Biochemist: The target is a DinB superfamily protein from Actinomycetes.

Target sequence: MSAPDERDLLLRMLENQRAGLRNALLGLTEEQARARPSASELSLSALVKHVTQGERVNVAGRIGRRPHAVETDPQAEWMAGFTVGPGETVEVLLDRMAEVARETEEVVRAERDLDRVVEVPDGVAQWLPPGTVLSVRWLLLHQIEEQARHAGHADVIRESIDGKGAWQLEAEAQGIAAPGWR

Starting minibinder sequence: SLKARGLARVKEAGETLSTEAPRDAWNFMYDLMLEQAREENPDGEIDEDALKARVSDDMAYLANLLT

The predicted pose of the binder on its target:
């Protein structure tokens, strides 16, 4: 039996974060999914929309170089990702996340060299720490990092809505009983 | 550094999904880039529309990369 491929590990970790975000929406109404219970504008629907957009741009676009994922109006598209439109229901947002996840798997499994450098424009590079090199591996690790941060935001938001924790929600999603405290 | 502070503002906007924070980040980046352009060409005219377009593109790239 061979050791796990690094690509399998990266894809699994990323899916764990998507699952956390998806589970945070389990059983909620559209009103609850759009609720902003903290001082910030964060909502569960906005978080799913945001991480989905970032994954599509960074993986399909920058790693995979797929034309449909290359931004045509980057500022307007980024700004639109901060709000949830009237037709962007939980079902629509989760369907998009699943579609982007499938494309991410295709892109990652096709990549032959995780150390391949993804070049950034000089105008962008000036804002990054000196000596920054963006490899395919770096971009994937960073996607996991950002989605994990937002999954943590989602856990706190879900807790504020109805008190359910991430482990309880994961059990419910799998159709098993959550452990009880005695 | 001033560029690190600009980057931090972009990250803050994506971290909180604030509809107002992108404007603050953009304004900070624009002010810095305008100052740099004036230092590089102190006697010349600055094409502010081109500079604004560049700041918008750079900010969006950074935001999608880092948030």
């Amino acid at each position: 039996m061979s050791a796990p491929d690094e690509r399998d590990l990266l894809l699994r970790m990323l899916e764990n974060q998507r699952a956390g975000l998806r589970n945070a929406l389990l059983g909620l109404t559209e009103e609850q999914a759009r609720a902003r219970p903290s001082a910030s504008e964060l909502s569960l629907s906005a978080l799913v929309k945001h991480v989905t957009q970032g994954e599509r741009v960074n993986v399909a676009g920058r790693i995979g170089r797929r034309p449909h994922a290359v931004e045509t109006d980057p500022q307007a598209e980024w700004m639109a990702g901060f709000t949830v439109g009237p037709g962007e229901t939980v079902e629509v947002l989760l369907d998009r996340m699943a579609e982007v996840a499938r494309e991410t798997e295709e892109v990652v499994r096709a990549e032959r060299d995780l150390d391949r450098v993804v070049e950034v424009p000089d105008g962008v590079a000036q804002w990054l720490p000196p000596g920054t090199v963006l490899s395919v591996r770096w971009l994937l690790l960073h996607q996991i990092e950002e989605q994990a941060r937002h999954a943590g935001h989602a856990d706190v938001i879900r807790e504020s809505i109805d008190g359910k924790g991430a482990w309880q929600l994961e059990a419910e999603a799998q159709g098993i009983a959550a452990p009880g405290w005695r | 550094s001033l560029k690190a502070r600009g980057l931090a503002r972009v990250k803050e906007a994506g971290e909180t999904l604030s509809t107002e924070a992108p404007r603050d980040a953009w304004n900070f980046m624009y002010d810095l880039m305008l100052e740099q352009a004036r230092e590089e060409n102190p006697d010349g005219e600055i094409d502010e529309d081109a500079l604004k377009a560049r700041v918008s593109d750079d900010m969006a790239y950074l935001a999608n990369l880092l948030t």

Structural biologist: All the structures and outcomes we discuss are a model's predictions, plausible but unconfirmed by measurement.

Biochemist: What happens with p.Leu17Phe, p.Met33Trp and p.Leu65Asn in the binder?

Structural biologist: Loop residue Leu17 sits against target Leu42, Ala46, Leu47, His50 and Phe82. Met33, in helix 2, touches target Gln126 and Trp127. Leu65, in helix 3, meets target Leu134 and Trp138, and its backbone hydrogen-bonds to His142. The variant ranks far worse and cannot be placed reliably on the target. Polar asparagine may suit that greasy patch poorly, but any of the replacements could contribute.

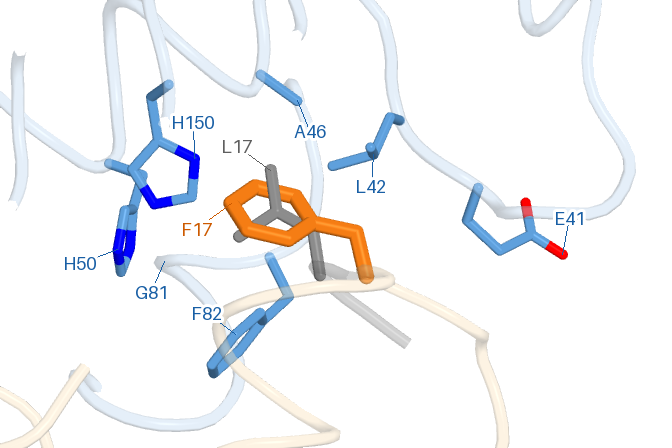
Binder p.Leu17Phe is shown near target Leu42, His50 and Phe82, with the old side chain gray, the new one orange and target residues blue. Each close-up shows one of several predicted models, with close polar atoms joined by dashes; a bond that most other predictions lack is treated as absent in the text.

Biochemist: What about p.Glu48Asp with p.Leu62Ile?

Structural biologist: Both are in helix 3, where Glu48 makes no lasting target contact and Leu62 touches target Val124, Trp127 and Leu128. Predicted binding is weaker than for the starting design, our baseline. Asp48 also has no partner, and Ile62 loses target Leu128, perhaps because branching nearer the backbone alters its reach.

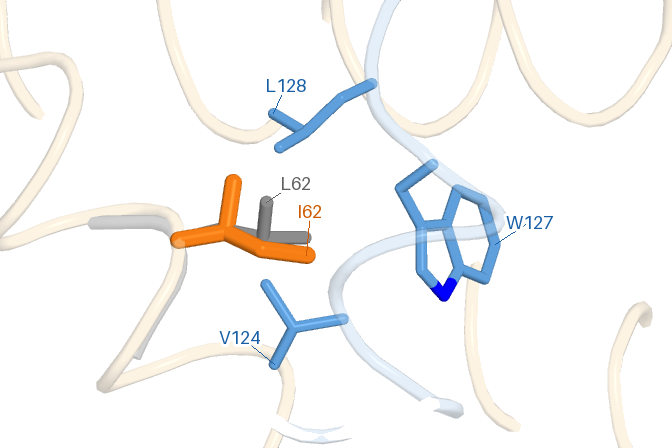
Binder p.Leu62Ile is shown beside target Val124, Trp127 and Leu128.

Biochemist: And p.Tyr61Gln with p.Leu65Met?

Structural biologist: Tyr61, in helix 3, lies against target Arg62, Pro121 and Val124, and Leu65 against target Leu134 and Trp138. Predicted affinity is lower. Gln61 keeps only Pro121, while Met65 gives up Trp138 but reaches target Arg62 and Val124. Losing the broad aromatic ring may cost more than methionine recovers.

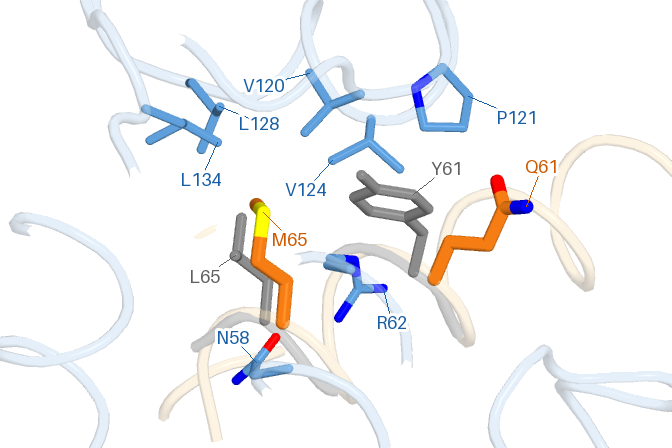
Binder p.Leu65Met and p.Tyr61Gln appear with target Arg62, Pro121, Val124 and Leu134.

Biochemist: How do p.Leu32Ala, p.Leu62Arg and p.Leu65Pro fare?

Structural biologist: Leu32, in helix 2, and Leu62 both touch target Trp127, and Leu65 meets target Leu134 and Trp138. This variant ranks far worse, with no dependable binding arrangement. Plausibly, it removes too much hydrophobic surface, puts a charge against a greasy patch and distorts the helix end with proline.

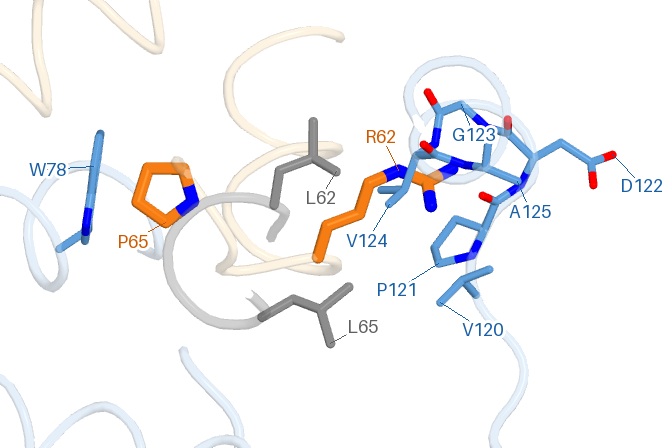
Binder p.Leu65Pro and p.Leu62Arg are overlaid on the baseline pose near target Trp78, Pro121 and Val124.

Biochemist: What about p.Leu17Phe with p.Thr19Glu?

Structural biologist: Leu17 occupies the target pocket around Leu42, His50 and Phe82. Thr19, in helix 2, hydrogen-bonds to target Glu41 through both backbone and side chain. Predicted binding is far stronger, and this variant becomes the baseline. Phe17 keeps all of leucine's contacts and adds Glu41. Glu19 only grazes target Thr83, while binder Thr16 gains a backbone-to-backbone hydrogen bond with Glu41. The larger ring probably fills the pocket better, though its effect cannot be separated from that of Glu19.

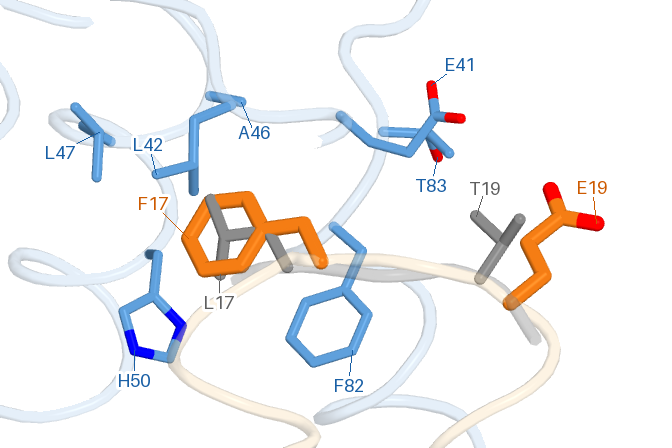
Binder p.Leu17Phe and p.Thr19Glu are shown with target Glu41, Leu42, His50, Phe82 and Thr83.

Biochemist: From there, what do p.Lys3Ala, p.Phe17Met and p.Asp57Arg do?

Structural biologist: Lys3, in helix 1, hydrogen-bonds to target Gln126 and touches Trp127. Phe17 fills its pocket, and Asp57, in helix 3, has no steady partner. Predicted affinity is much lower. Ala3 loses Gln126, Met17 loses target Glu41, and Arg57 gains nothing. The missing hydrogen bond and a flexible chain in place of a rigid ring could both matter.

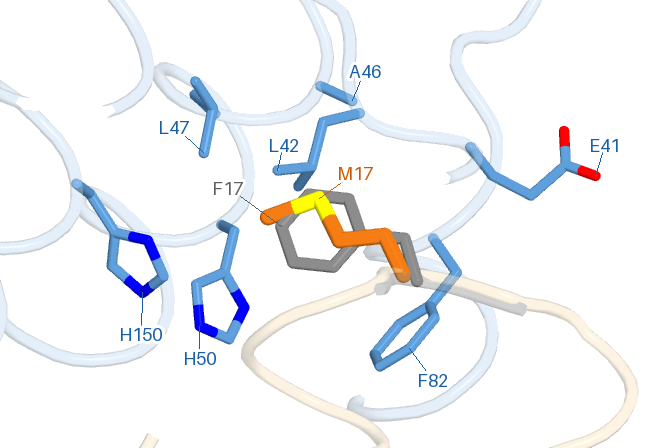
Binder p.Phe17Met is shown among target Glu41, Leu42, His50 and Phe82.

Biochemist: And p.Arg5Leu with p.Glu39Lys?

Structural biologist: Neither Arg5, in helix 1, nor Glu39, in helix 2, consistently touches the target. The variant ranks far worse. The new residues make no steady contact either, but binder Ala13 loses target Trp78 and binder Phe17 loses target Phe82, while other contacts form. The contacts offer no clear explanation for so large a drop.

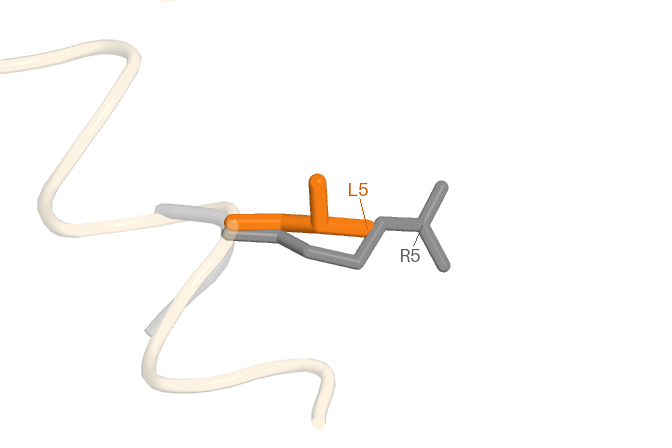
Binder p.Arg5Leu is shown with the old binder overlaid on the new pose and no target residue close enough to draw.

Biochemist: What comes of p.Gly14Trp, p.Glu15Leu and p.Ala63Tyr?

Structural biologist: In helix 1, Gly14 grazes target Phe82 and His150, and Glu15 forms a salt bridge with target Arg149. Ala63, in helix 3, touches target Trp78. The variant is predicted to bind much more weakly. Trp14 and Tyr63 both reach target His50 and its neighbours, but the salt bridge goes, the binder shifts and its Thr16 loses the bond to target Glu41. The added bulk may push the binder out of place.

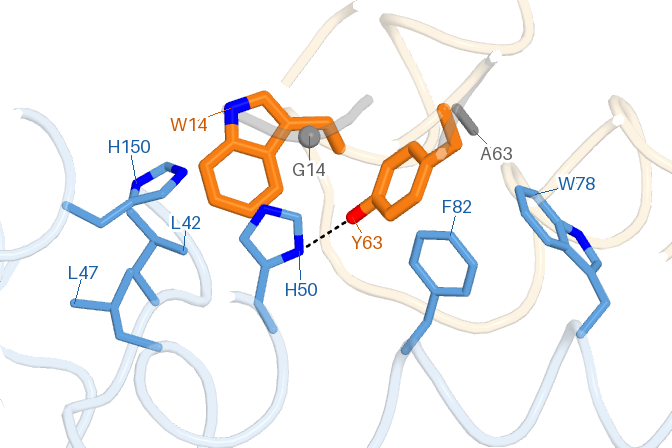
Binder p.Gly14Trp and p.Ala63Tyr appear with target Leu42, His50, Trp78 and Phe82.

Biochemist: What about p.Arg9Met, p.Pro22Leu and p.Trp26Phe?

Structural biologist: Arg9, in helix 1, has no steady partner. In helix 2, Pro22 touches target Trp78, Met79 and Phe82, and Trp26 just brushes target Gln75. Predicted affinity is higher, so all three replacements join the baseline. Met9 stays off the target. Leu22 keeps proline's contacts and adds a backbone hydrogen bond to Trp78, while Phe26 settles against target Pro74, Gln75 and Trp78. A closer fit here may explain the gain, even though binder Glu15 loses its salt bridge.

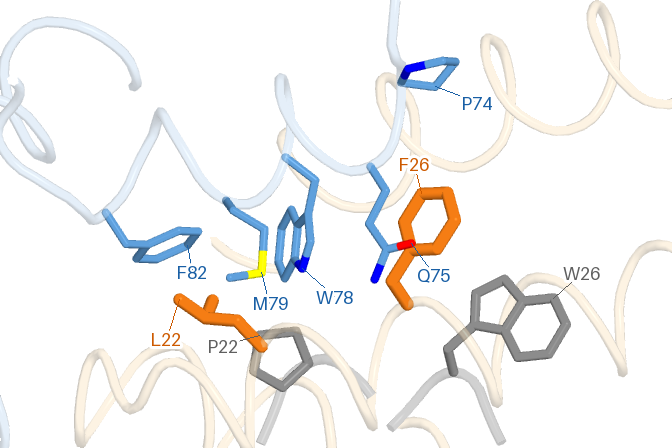
Binder p.Pro22Leu and p.Trp26Phe appear with target Pro74, Gln75, Trp78, Met79 and Phe82.

Biochemist: How does p.Phe17Asn with p.Asn64His compare?

Structural biologist: Phe17 fills its pocket, and Asn64, in helix 3, hydrogen-bonds through its backbone to target His142. Predicted binding is far weaker. Asn17 bonds to the backbone of target Phe82 but loses Leu42, Ala46, Leu47 and His50. His64 adds a hydrogen bond to target Glu146. These polar contacts probably cannot make up for a largely vacated hydrophobic pocket.

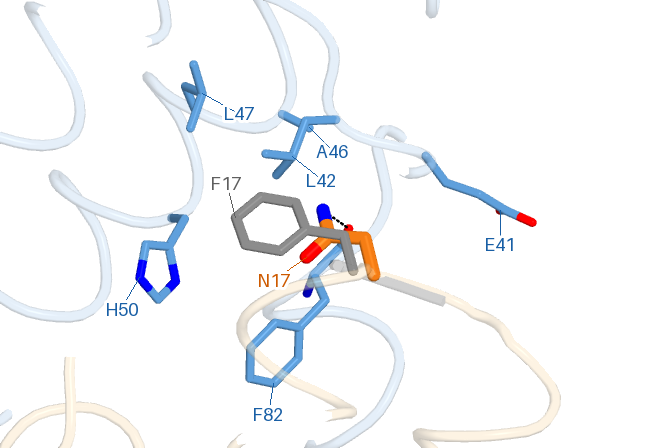
Binder p.Phe17Asn is shown among target Leu42, Ala46, Leu47, His50 and Phe82.

Biochemist: And p.Phe26Ile with p.Asp57His?

Structural biologist: Phe26 rests on target Pro74, Gln75 and Trp78, while Asp57 skims target Arg62. The variant ranks worse. Ile26 only brushes Gln75, His57 meets Pro74, and the binder shifts, losing its backbone bonds to target Glu41. Short, branched isoleucine may cover this surface less well than the ring.

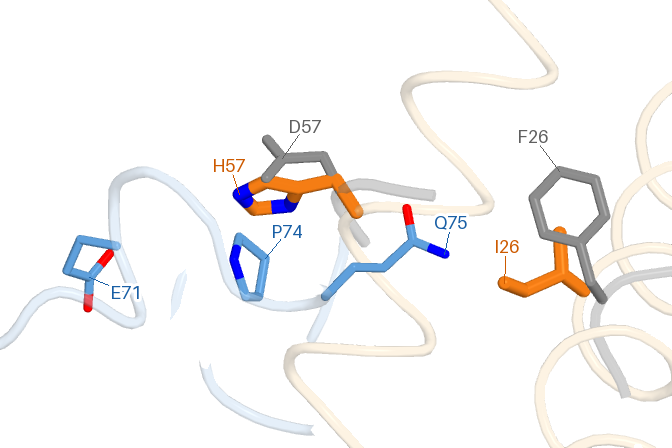
Binder p.Phe26Ile and p.Asp57His appear near target Glu71, Pro74 and Gln75, with the old binder overlaid on the new pose.

Biochemist: What do p.Phe17Leu, p.Met33His and p.Thr67Arg do?

Structural biologist: Phe17 is in its pocket, Met33 now only grazes target Gln126, and terminal Thr67 lightly touches target His50, Glu146, Arg149 and His150. Predicted affinity is far lower. His33 meets target Trp127 and Arg67 hydrogen-bonds to His50, but the binder moves and Leu17 lacks target Glu41, Leu47 and Phe82. An underfilled pocket is a likely contributor.

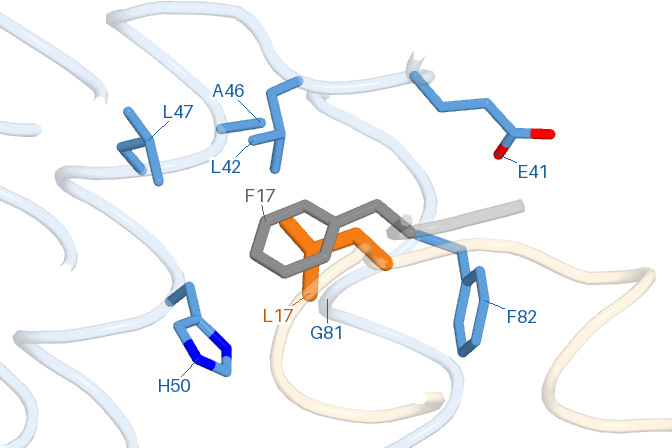
Binder p.Phe17Leu is shown among target Glu41, Leu42, Leu47, His50 and Phe82.

Biochemist: What if p.Phe17Leu comes with p.Lys3Arg and p.Tyr61Phe?

Structural biologist: Phe17 spans the pocket, Lys3 bonds to the backbone of target Gln126 and touches Trp127, and Tyr61 meets target Arg62, Pro121 and Val124. The variant ranks far worse. Arg3 and Phe61 keep those contacts, adding a further bond to Gln126 and contact with target Val120, respectively. Leu17 retains only target Leu42 and Phe82, which makes it the likeliest cause.

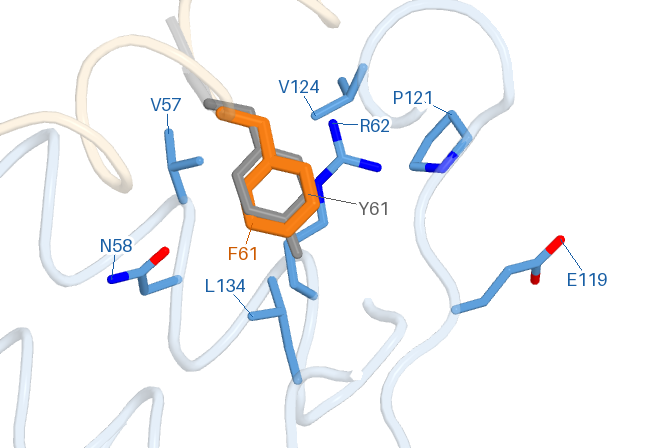
Binder p.Tyr61Phe is shown beside target Arg62, Pro121 and Val124.

Biochemist: How about p.Leu7Lys, p.Leu65Trp and p.Thr67Tyr?

Structural biologist: Leu7, in helix 1, touches target Trp127. Leu65 meets target Leu128, Leu134 and Trp138 and bonds to His142, while Thr67 makes only glancing contacts. Predicted binding is weaker. Lys7 adds a bond to the Trp127 backbone, and Tyr67 touches His142. Trp65 finds new partners, including target Asn58 and Leu139, but loses Trp138 and the His142 bond. Tryptophan may be too large to sit as leucine does.

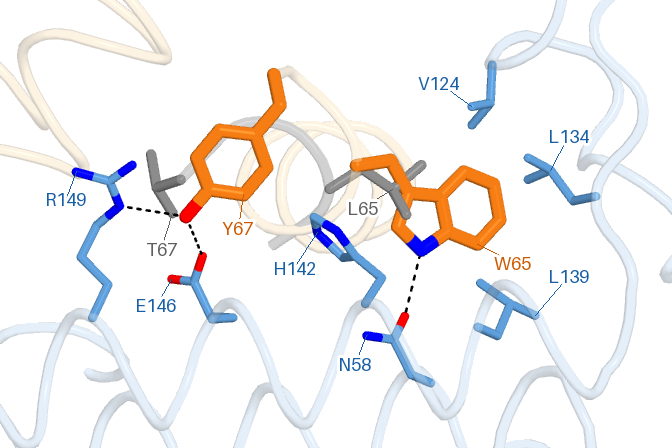
Binder p.Leu65Trp and p.Thr67Tyr appear with target Asn58, Leu134, Leu139 and His142.

Biochemist: And p.Lys3Asn, p.Leu22Ile and p.Asp57Trp?

Structural biologist: Lys3 contacts target Gln126 and Trp127, Leu22 lies on target Trp78, Met79 and Phe82, and Asp57 skims target Arg62. The variant is predicted to bind more weakly. Asn3 keeps lysine's contacts, and Ile22 keeps its neighbours but loses the backbone bond to Trp78. Trp57 reaches target Pro74, which binder Phe26 loses. Either Ile22 or Trp57 might disturb how helix 2 sits.

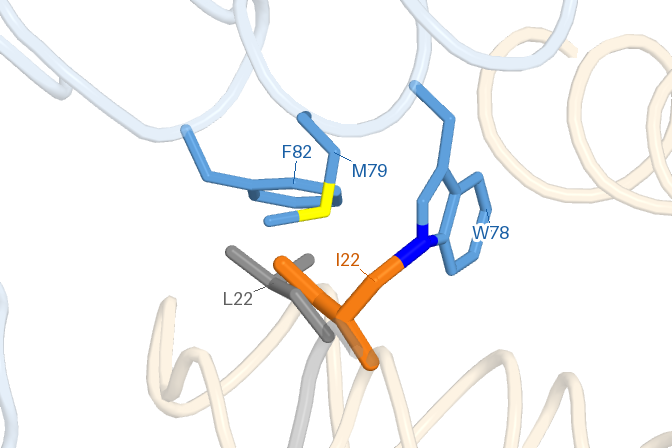
Binder p.Leu22Ile is shown beside target Trp78, Met79 and Phe82.

Biochemist: What happens with p.Arg23Ala, p.Phe26Met and p.Asn64Met?

Structural biologist: Arg23, in helix 2, touches target Met79, Phe26 covers target Pro74, Gln75 and Trp78, and Asn64 bonds to target His142. Predicted affinity is essentially unchanged, and the baseline stays. Ala23 and Met26 make no lasting target contact, but Met64 lies against target Val57 and Trp78, with a backbone bond to Asn58. That new hydrophobic contact may offset the losses.

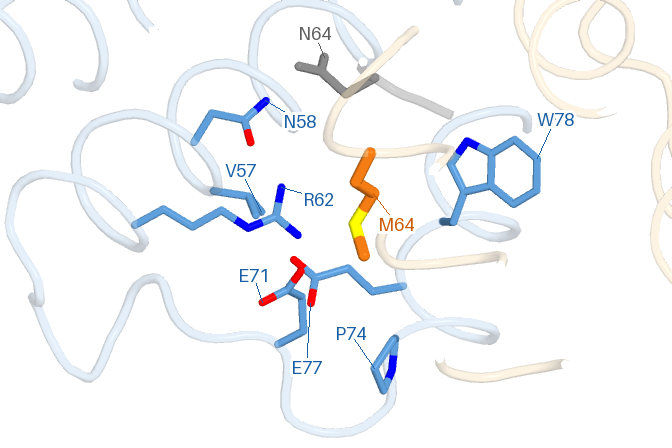
Binder p.Asn64Met is shown near target Val57, Asn58 and Trp78.

Biochemist: Which design ranks best overall?

Structural biologist: The one carrying p.Arg9Met, p.Leu17Phe, p.Thr19Glu, p.Pro22Leu and p.Trp26Phe. It is predicted to bind far more tightly than the start, with a confidently modelled interface.

Its sequence is: SLKARGLAMVKEAGETFSEEALRDAFNFMYDLMLEQAREENPDGEIDEDALKARVSDDMAYLANLLT

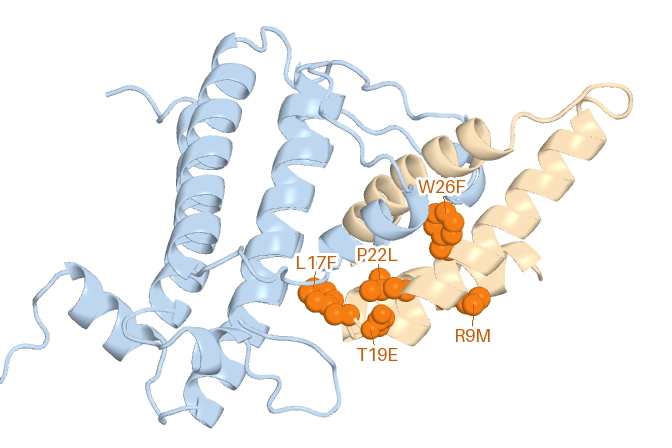
The whole complex shows the target in pale blue and the binder in pale orange, with side chains that differ from the start as orange spheres.

Biochemist: So what does this target want from a binder?

Structural biologist: The predictions favor well-fitted hydrophobic side chains, though no replacement is tested alone. The clearest preference is phenylalanine at binder position 17, in the target pocket of Leu42, Ala46, Leu47, His50 and Phe82. Binder Leu22 and Phe26 suit the surface around target Trp78, although the ring at 26 may be dispensable alongside Met64. In helix 3, the predictions favor an aromatic residue at 61 and leucines at 62 and 65, facing target Pro121, Val124, Trp127, Leu134 and Trp138. Binder Lys3, Leu7, Met29 and Leu32 also surround Trp127, and backbone hydrogen bonds reach target Glu41, Trp78 and His142.

They disfavor smaller or polar residues at binder position 17, bulk at 14 and 63 together, and replacing Leu62 or Leu65. Extra hydrogen bonds do not appear to repay lost packing in the pocket, and even charged residues away from the interface, such as binder Arg5 and Glu39, cannot be assumed free to change.